The target is an HK97 gp10 family phage protein from Pseudomonas, or possibly one domain of it. Its site is a face of beta strands, edged by loops and a helical segment, where nonpolar and aromatic side chains lie among charged ones.

Target sequence: MSIFNEVMQTHDQAQQALKARRADEAAKKTAEIELFVSKVELGFSAVVIPLFEEFVRDAAAYGFAAKLGEYNRKPDNHYISLRIIPIKGSSFGTDASVDSVFAIKAVIATQKVSYLSYFDQRPGIHNGVTSAEYGWQSLNRDQIEKQLKDFLTRSVKSRV

The starting design, an 82-residue minibinder: GEESSSEEDEEEIEKLIEEFRAALRALRQGDAKAKREAKRLLREIRERFREMGHSEAYMKFMLKMHLDDSVYEAFLRLFADQ

Co-folded model of the target and the binder:
């Protein structure tokens, strides 16, 4: 084997090894994302949706306008929300910005779950309460109940 | 009817937000052409929310729900520049 061929064979082997390593890293990233999405879908269907349905029923029984949004599976995010108007006898109108909205969004690229609240407030007041980010493990009964309790407490206070 | 227009408006706003996300990502990556496109899309999104009778505060919440944090921060910087 010539010196030229020996050098080029070594170079080609190094390039193939680099390609193989990069392919392996991409496959691991894909698997991590698929696992995250699987856990989010399970958490939304088994925990979030049942608790949101119960909350919406209880709010409606108390006399609030209340409805559950659809579970949305967008390429970048999965999200679901609910909305209420914390006034007895209220009805939803055409201006959604007067509602109180609680949302959970799962961001696929960062593998984080965010809990978001929006309250109709006087002009100049911020919308959307700052959320904390968590892993998919936060999609559990205790966390969701705590978040809903805080949301309801703030929603009612926002209308005084 | 008005109900049909409202549902189509929501689908249109979701499509605009998806395009806006892409433009904001390109802007973050240093694509100078993306700034003009992002400004155009922001203007359209603001107009659509206004036409639906929604506040700018609600628009920001909806964008926060749809966008990841780094893209949302790019929106905030663009919005402050307006």
């Amino acid at each position: 084997m010539s010196i030229f061929n020996e050098v080029m064979q070594t170079h080609d082997q190094a390039q193939q090894a680099l390609k193989a390593r990069r392919a392996d890293e991409a496959a691991k990233k894909t698997a991590e994302i698929e696992l995250f999405v699987s856990k989010v879908e399970l958490g939304f269907s088994a925990v979030v949706i049942p608790l949101f349905e119960e909350f919406v029923r209880d709010a409606a029984a108390y006399g609030f306008a209340a409805k559950l949004g659809e579970y949305n599976r967008k390429p970048d995010n999965h999200y679901i929300s609910l909305r209420i108007i914390p006034i007895k006898g209220s009805s939803f109108g055409t201006d959604a910005s007067v509602d109180s909205v609680f949302a959970i969004k799962a961001v696929i690229a960062t593998q984080k779950v965010s809990y978001l609240s929006y309250f109709d407030q006087r002009p100049g007041i911020h919308n959307g309460v700052t959320s904390a980010e968590y892993g998919w493990q936060s999609l559990n009964r205790d966390q969701i109940e705590k978040q809903l309790k805080d949301f309801l407490t703030r929603s009612v206070k926002s209308r005084v | 009817g008005e109900e049909s227009s409202s549902e189509e408006d929501e689908e249109e706003i979701e499509k605009l937000i998806e395009e806006f996300r892409a433009a904001l990502r390109a802007l973050r990556q240093g694509d100078a052409k993306a700034k003009r496109e992002a400004k155009r899309l922001l203007r359209e999104i603001r107009e659509r929310f206004r036409e639906m009778g929604h506040s700018e505060a609600y628009m920001k919440f909806m964008l926060k729900m749809h966008l990841d944090d780094s893209v949302y921060e790019a929106f905030l910087r663009l919005f402050a520049d307006q």

All structures and outcomes here are computed, with each verdict resting on a modelled interface rather than an experiment.

At the start, the binder's third helix lies across the strands, with its Tyr58, Phe61 and Met65 against a surface that includes the target's Tyr79, Val101, Leu116 and Tyr118. From the first helix, binder Arg21 and Arg25 form salt bridges to target Asp76. Each trial modifies the running best and is compared with it, and swaps are carried forward only when predicted binding improves.

In trial 1, p.Tyr58Trp reduces predicted binding. The tyrosine, in the third helix, hydrogen-bonds to target Arg83 and rests against Ala96, Ser97 and Tyr118. With tryptophan, the binder cannot be placed reliably. The larger ring lacks a hydroxyl, so either crowding or the missing hydrogen bond could be responsible.

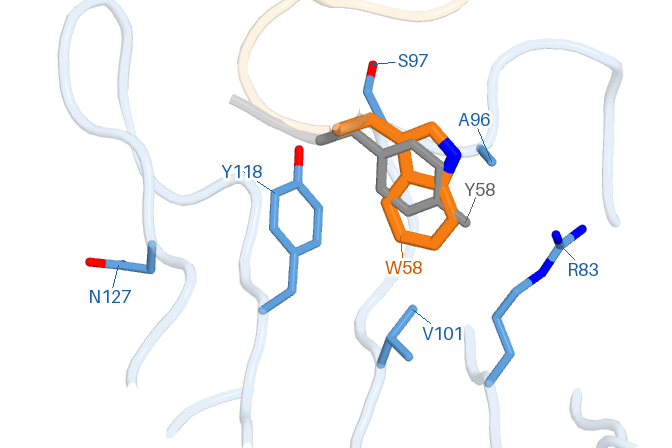
The p.Tyr58Trp swap near target Arg83, Ala96, Ser97 and Tyr118, with the old side chain gray, the new one orange and target residues blue. Only one of the repeated predictions is pictured each time, with dashes for its possible hydrogen bonds; some don't hold up in repeat predictions, and the text doesn't count them.

Trial 2, p.His54Arg, leaves predicted binding essentially unchanged. This loop histidine lies against target Asp95 and Ala96. Arginine instead forms a salt bridge with target Asp99 but also approaches the positive Arg83, so attraction and repulsion may cancel.

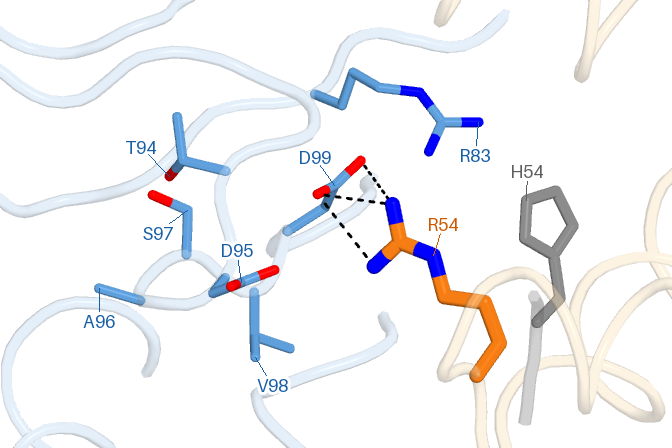
The p.His54Arg swap beside target Arg83, Asp95, Ala96 and Asp99.

With p.Arg25Phe/Gly53Ser/Met65Ser/Leu67Phe in trial 3, predicted affinity decreases sharply, and no dependable pose emerges. Phenylalanine cannot reproduce the salt bridge from binder Arg25 to target Asp76. Serine offers much less nonpolar surface than Met65, which sits against target Tyr79, Ala103 and Leu116. Both are plausible costs, but neither can be separated from the loop swaps at 53 and 67.

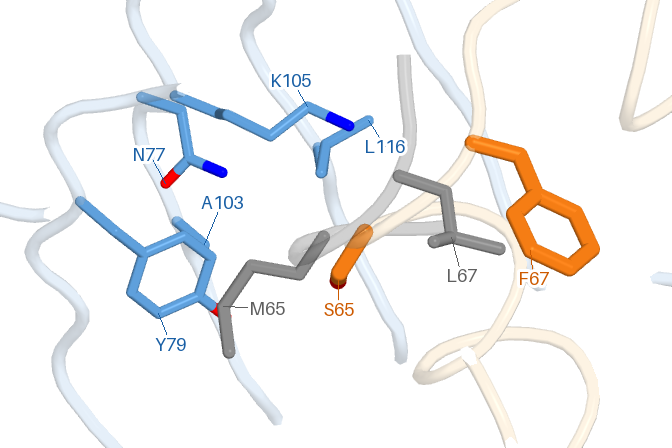
The p.Met65Ser/Leu67Phe swaps with target Asn77, Tyr79, Ala103, Lys105 and Leu116.

Trial 4 introduces p.Lys64Phe, and predicted binding is much weaker. This third-helix lysine lies along target Leu116 and makes a backbone hydrogen bond to Lys105. Phenylalanine could in principle do both, yet the model finds no trustworthy arrangement. A broad, rigid ring may fit poorly where a slender, flexible chain lay.

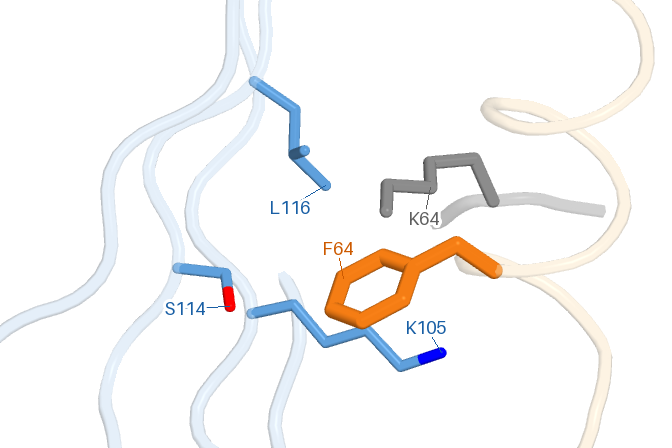
The p.Lys64Phe swap near target Lys105, Ser114 and Leu116.

The swap in trial 5, p.Leu67Arg, is predicted to weaken binding greatly. Binder Leu67, in the loop after the third helix, makes a backbone hydrogen bond to target Lys105. The arginine variant has no reliable pose, perhaps because it brings a positive charge close to that lysine.

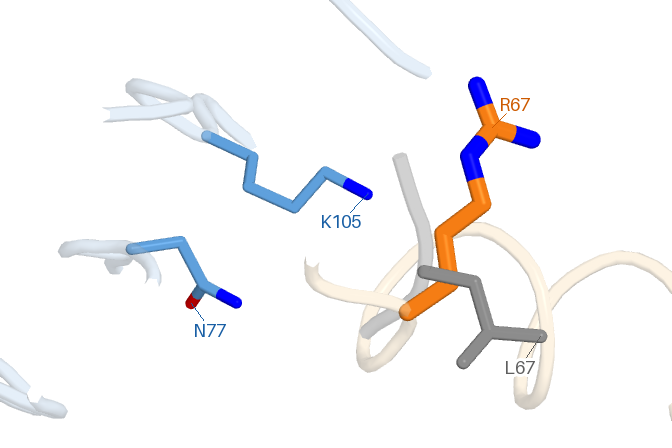
The p.Leu67Arg swap beside target Asn77 and Lys105.

In trial 6, p.Leu67Phe leaves predicted affinity about where it was. The backbone hydrogen bond to target Lys105 survives, and binder Lys64 gains contact with target Thr130. Position 67 thus accepts a large neutral side chain, which suggests that arginine's difficulty is charge more than size. This swap alone also cannot account for the loss in trial 3.

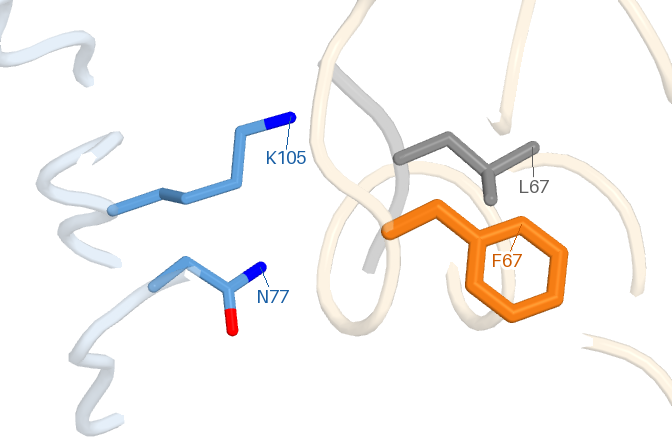
The p.Leu67Phe swap beside target Asn77 and Lys105.

Trial 7 makes p.Asp68Ile, and predicted affinity decreases. The loop aspartate only grazes target Lys105 and Val107. Isoleucine settles against target Asp76, while binder Arg25 loses its salt bridge to that residue. A branched nonpolar group may obstruct the charged pair, a cost that a new contact between binder Ala57 and target Gln121 apparently does not repay.

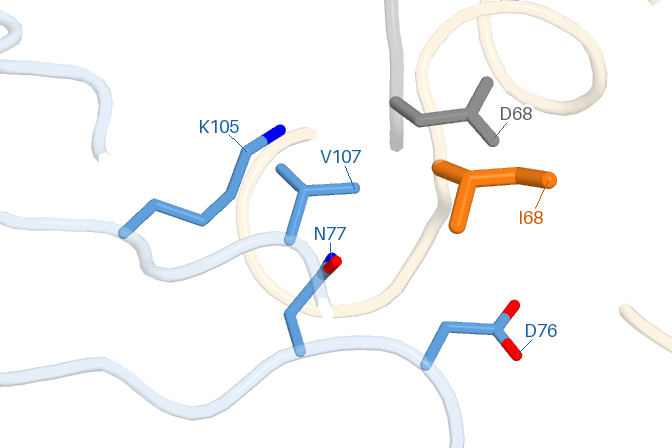
The p.Asp68Ile swap among target Asp76, Asn77, Lys105 and Val107.

Trial 8 makes p.Asp68Ser, and predicted affinity increases. Serine also touches target Asp76, but the salt bridge from binder Arg25 remains. A small, polar, uncharged side chain plausibly suits this spot, avoiding both aspartate's negative charge and isoleucine's bulk beside an acidic residue. This variant becomes the running best.

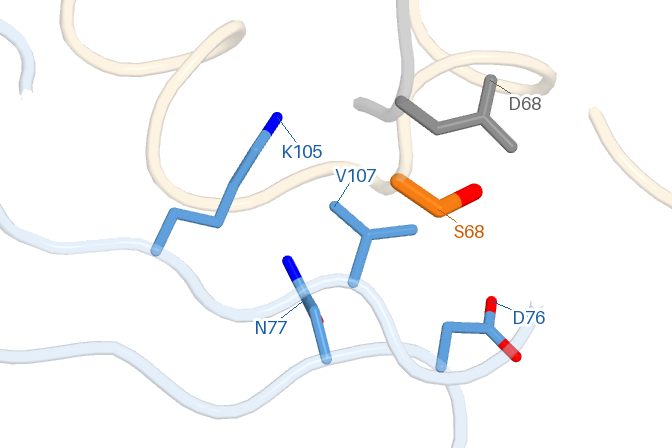
The p.Asp68Ser swap among target Asp76, Asn77, Lys105 and Val107.

For p.Ala57Thr/Leu67Lys/Ser68Val/Asp69Gln, in trial 9, predicted binding is greatly reduced, and the binder's placement is uncertain. Glutamine removes the charge with which Asp69, in the fourth helix, pairs with target Lys105, though it would also ease repulsion from Glu133. Lysine at 67 and valine at 68 recall the unfavorable arginine and isoleucine, while Ala57 had scarcely met the target. No single cause is isolated.

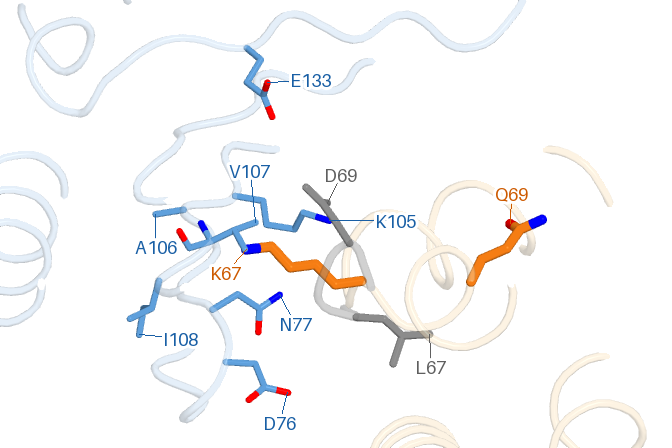
The p.Leu67Lys/Asp69Gln swaps, overlaid on the earlier design's pose, with target Asp76, Asn77, Lys105 and Glu133.

Trial 10 combines p.Arg21Tyr/Arg25Glu/Lys64Gln/Met65Phe and is predicted to weaken binding substantially. Both arginines that paired with target Asp76 are gone, one replaced by a charge that should repel it. The third helix also loses its lysine and acquires a rigid ring where methionine met target Tyr79 and Ala103. With no credible pose to inspect, these possible costs cannot be ranked.

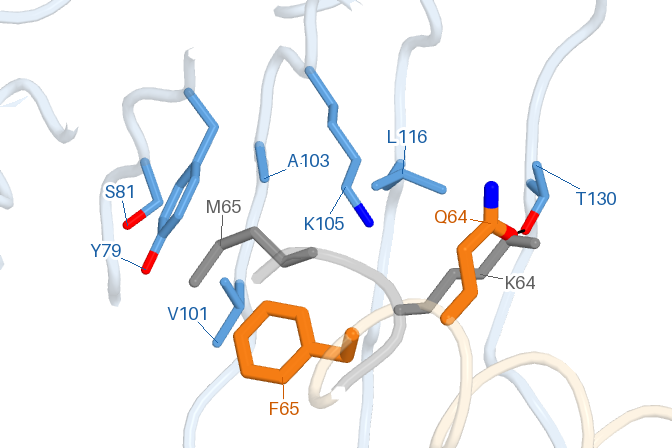
The p.Lys64Gln/Met65Phe swaps with target Tyr79, Ala103, Lys105 and Leu116.

Trial 11 combines p.Glu3Asp/Ala32Glu/Met65Val/His66Met and is predicted to strengthen binding substantially. Binder positions 3 and 32 make no lasting target contact before or after. Valine at 65 retains target Tyr79 and Ala103 and adds Leu116, which methionine no longer touched in the running best. Methionine at 66 gives up histidine's hydrogen bond to target Tyr79 but still lies against it and keeps the backbone bond to Asn77.

A better nonpolar fit around Tyr79 is a reasonable inference, although no swap is tested alone. The gain comes despite binder Arg21 now lying near the like charge of target Lys74. The whole set is carried into the new running best.

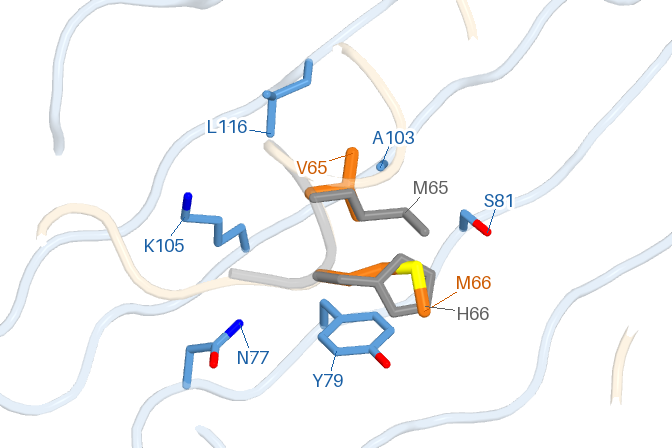
The p.Met65Val/His66Met swaps with target Asn77, Tyr79, Ala103 and Leu116.

In trial 12, p.Glu10Val/Phe61Val/Lys64Arg/Leu67Met makes predicted binding far weaker. In the running best, Glu10 of the first helix forms salt bridges with target Lys67 and Arg83, whereas valine merely brushes Tyr79. Binder Phe61 covers target Val101, Leu116, Ser117 and Tyr118, of which valine reaches only Tyr118. Binder Glu18 also loses its salt bridge to target Lys74.

The other swaps preserve more. Arginine at 64 exchanges a hydrogen bond to target Thr130 for one to Ser131, and methionine at 67 adds a backbone bond to Asn77. The lost charge pairs and aromatic packing are therefore the likelier causes.

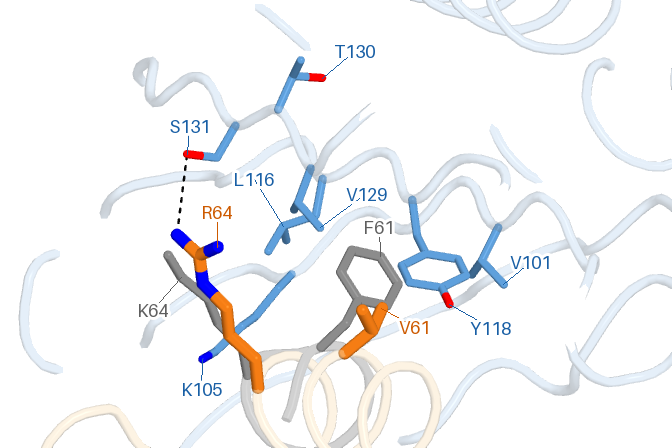
The p.Phe61Val/Lys64Arg swaps with target Val101, Leu116, Tyr118, Thr130 and Ser131.

Trial 13 applies p.His54Arg to the current running best, and predicted binding is about the same. Arginine keeps histidine's contact with target Ala96, adds a hydrogen bond to its backbone and pairs with Asp99, but again sits near Arg83. Binder Tyr58 meanwhile trades contact with target Val101 for a hydrogen bond to Arg83. As in trial 2, gains and costs appear to balance.

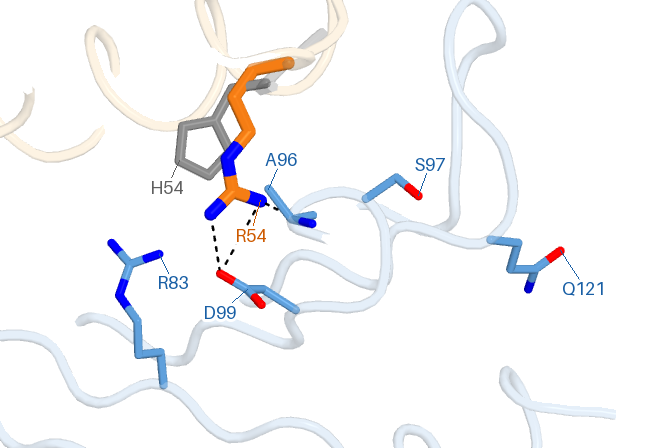
The p.His54Arg swap near target Arg83, Ala96 and Asp99.

With p.Glu2Pro in trial 14, predicted affinity hardly moves. Neither residue makes a persistent target contact from this loop at the binder's N terminus, which probably explains why a lost charge and a stiffer backbone matter so little.

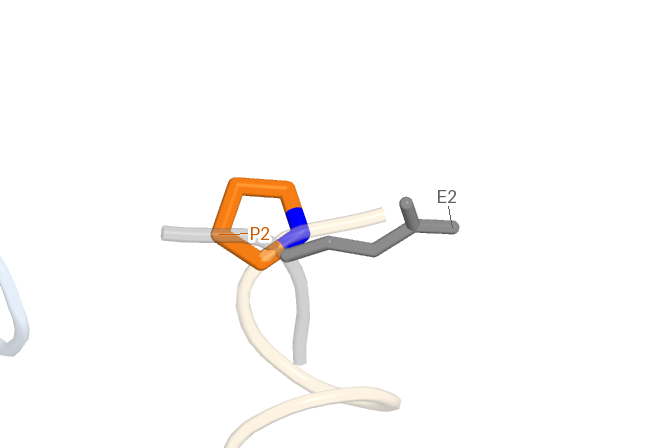
The p.Glu2Pro swap, with no target residue near enough to be drawn.

Trial 15, p.Glu10Asp/Arg25Asn/His54Leu/Leu67Ile, reduces predicted binding markedly. Aspartate at 10 keeps the charge but is shorter, losing the salt bridges to target Lys67 and Arg83. Asparagine at 25 loses contact with target Asp76, although binder Arg21 takes up that pairing. Leucine at 54 spreads over target Asp95, Ala96 and Ser97, and isoleucine at 67 retains the backbone bond to Lys105. The first-helix swaps look the more costly, though they are not isolated.

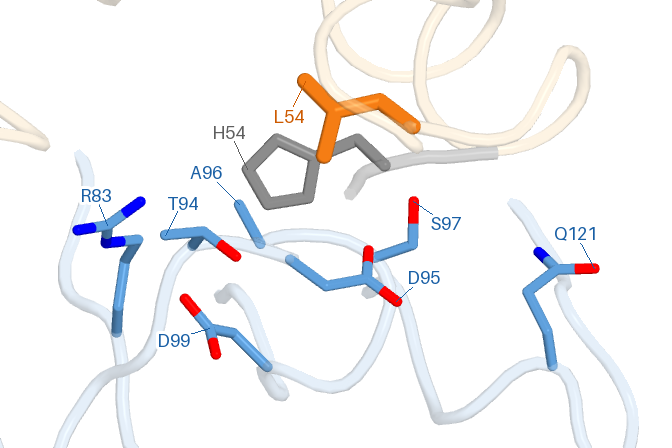
The p.His54Leu swap with target Asp95, Ala96 and Ser97.

The overall best is the design from trial 11, which differs from the start by p.Glu3Asp/Ala32Glu/Met65Val/His66Met/Asp68Ser. Its interface is modelled with confidence, and its predicted binding is far stronger than that of the start.

Final sequence: GEDSSSEEDEEEIEKLIEEFRAALRALRQGDEKAKREAKRLLREIRERFREMGHSEAYMKFMLKVMLSDSVYEAFLRLFADQ

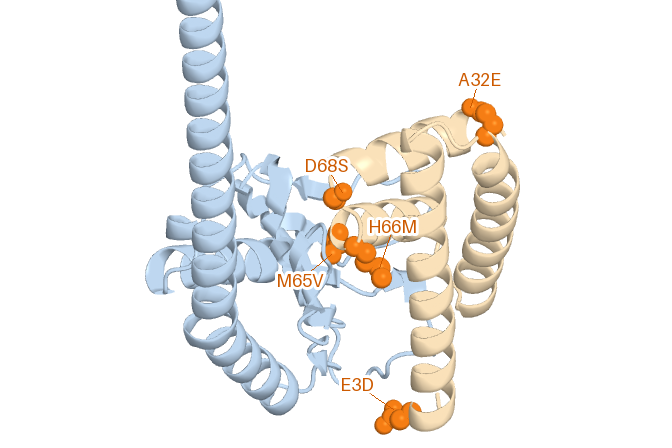
The final complex, with the target pale blue, the binder pale orange and side chains that differ from the start shown as orange spheres.

The predictions favor a binder whose third helix covers the target's strands with well-fitted aromatic and nonpolar side chains. Tyr58 and Phe61 serve the patch around target Val101 and Tyr118, while Val65 and Met66, supported only as part of a set, meet target Tyr79. Lys64 lies along target Leu116. Extra bulk, as tryptophan at 58 or phenylalanine at 64, is disfavored.

In the following loop, the models favor a neutral residue such as leucine or phenylalanine at 67, with its backbone bonded to target Lys105, and a small polar serine at 68. A positive charge at 67 and a branched nonpolar group at 68 are best avoided.

Around this core, the favored design pairs binder Glu10 with target Lys67 and Arg83, Glu18 with Lys74, Arg25 with Asp76, and Asp69 with Lys105. Keeping both the charge and the reach of these side chains appears prudent, though that evidence comes from combined swaps. An added salt bridge beside a like charge, as with arginine at 54, brings no predicted benefit.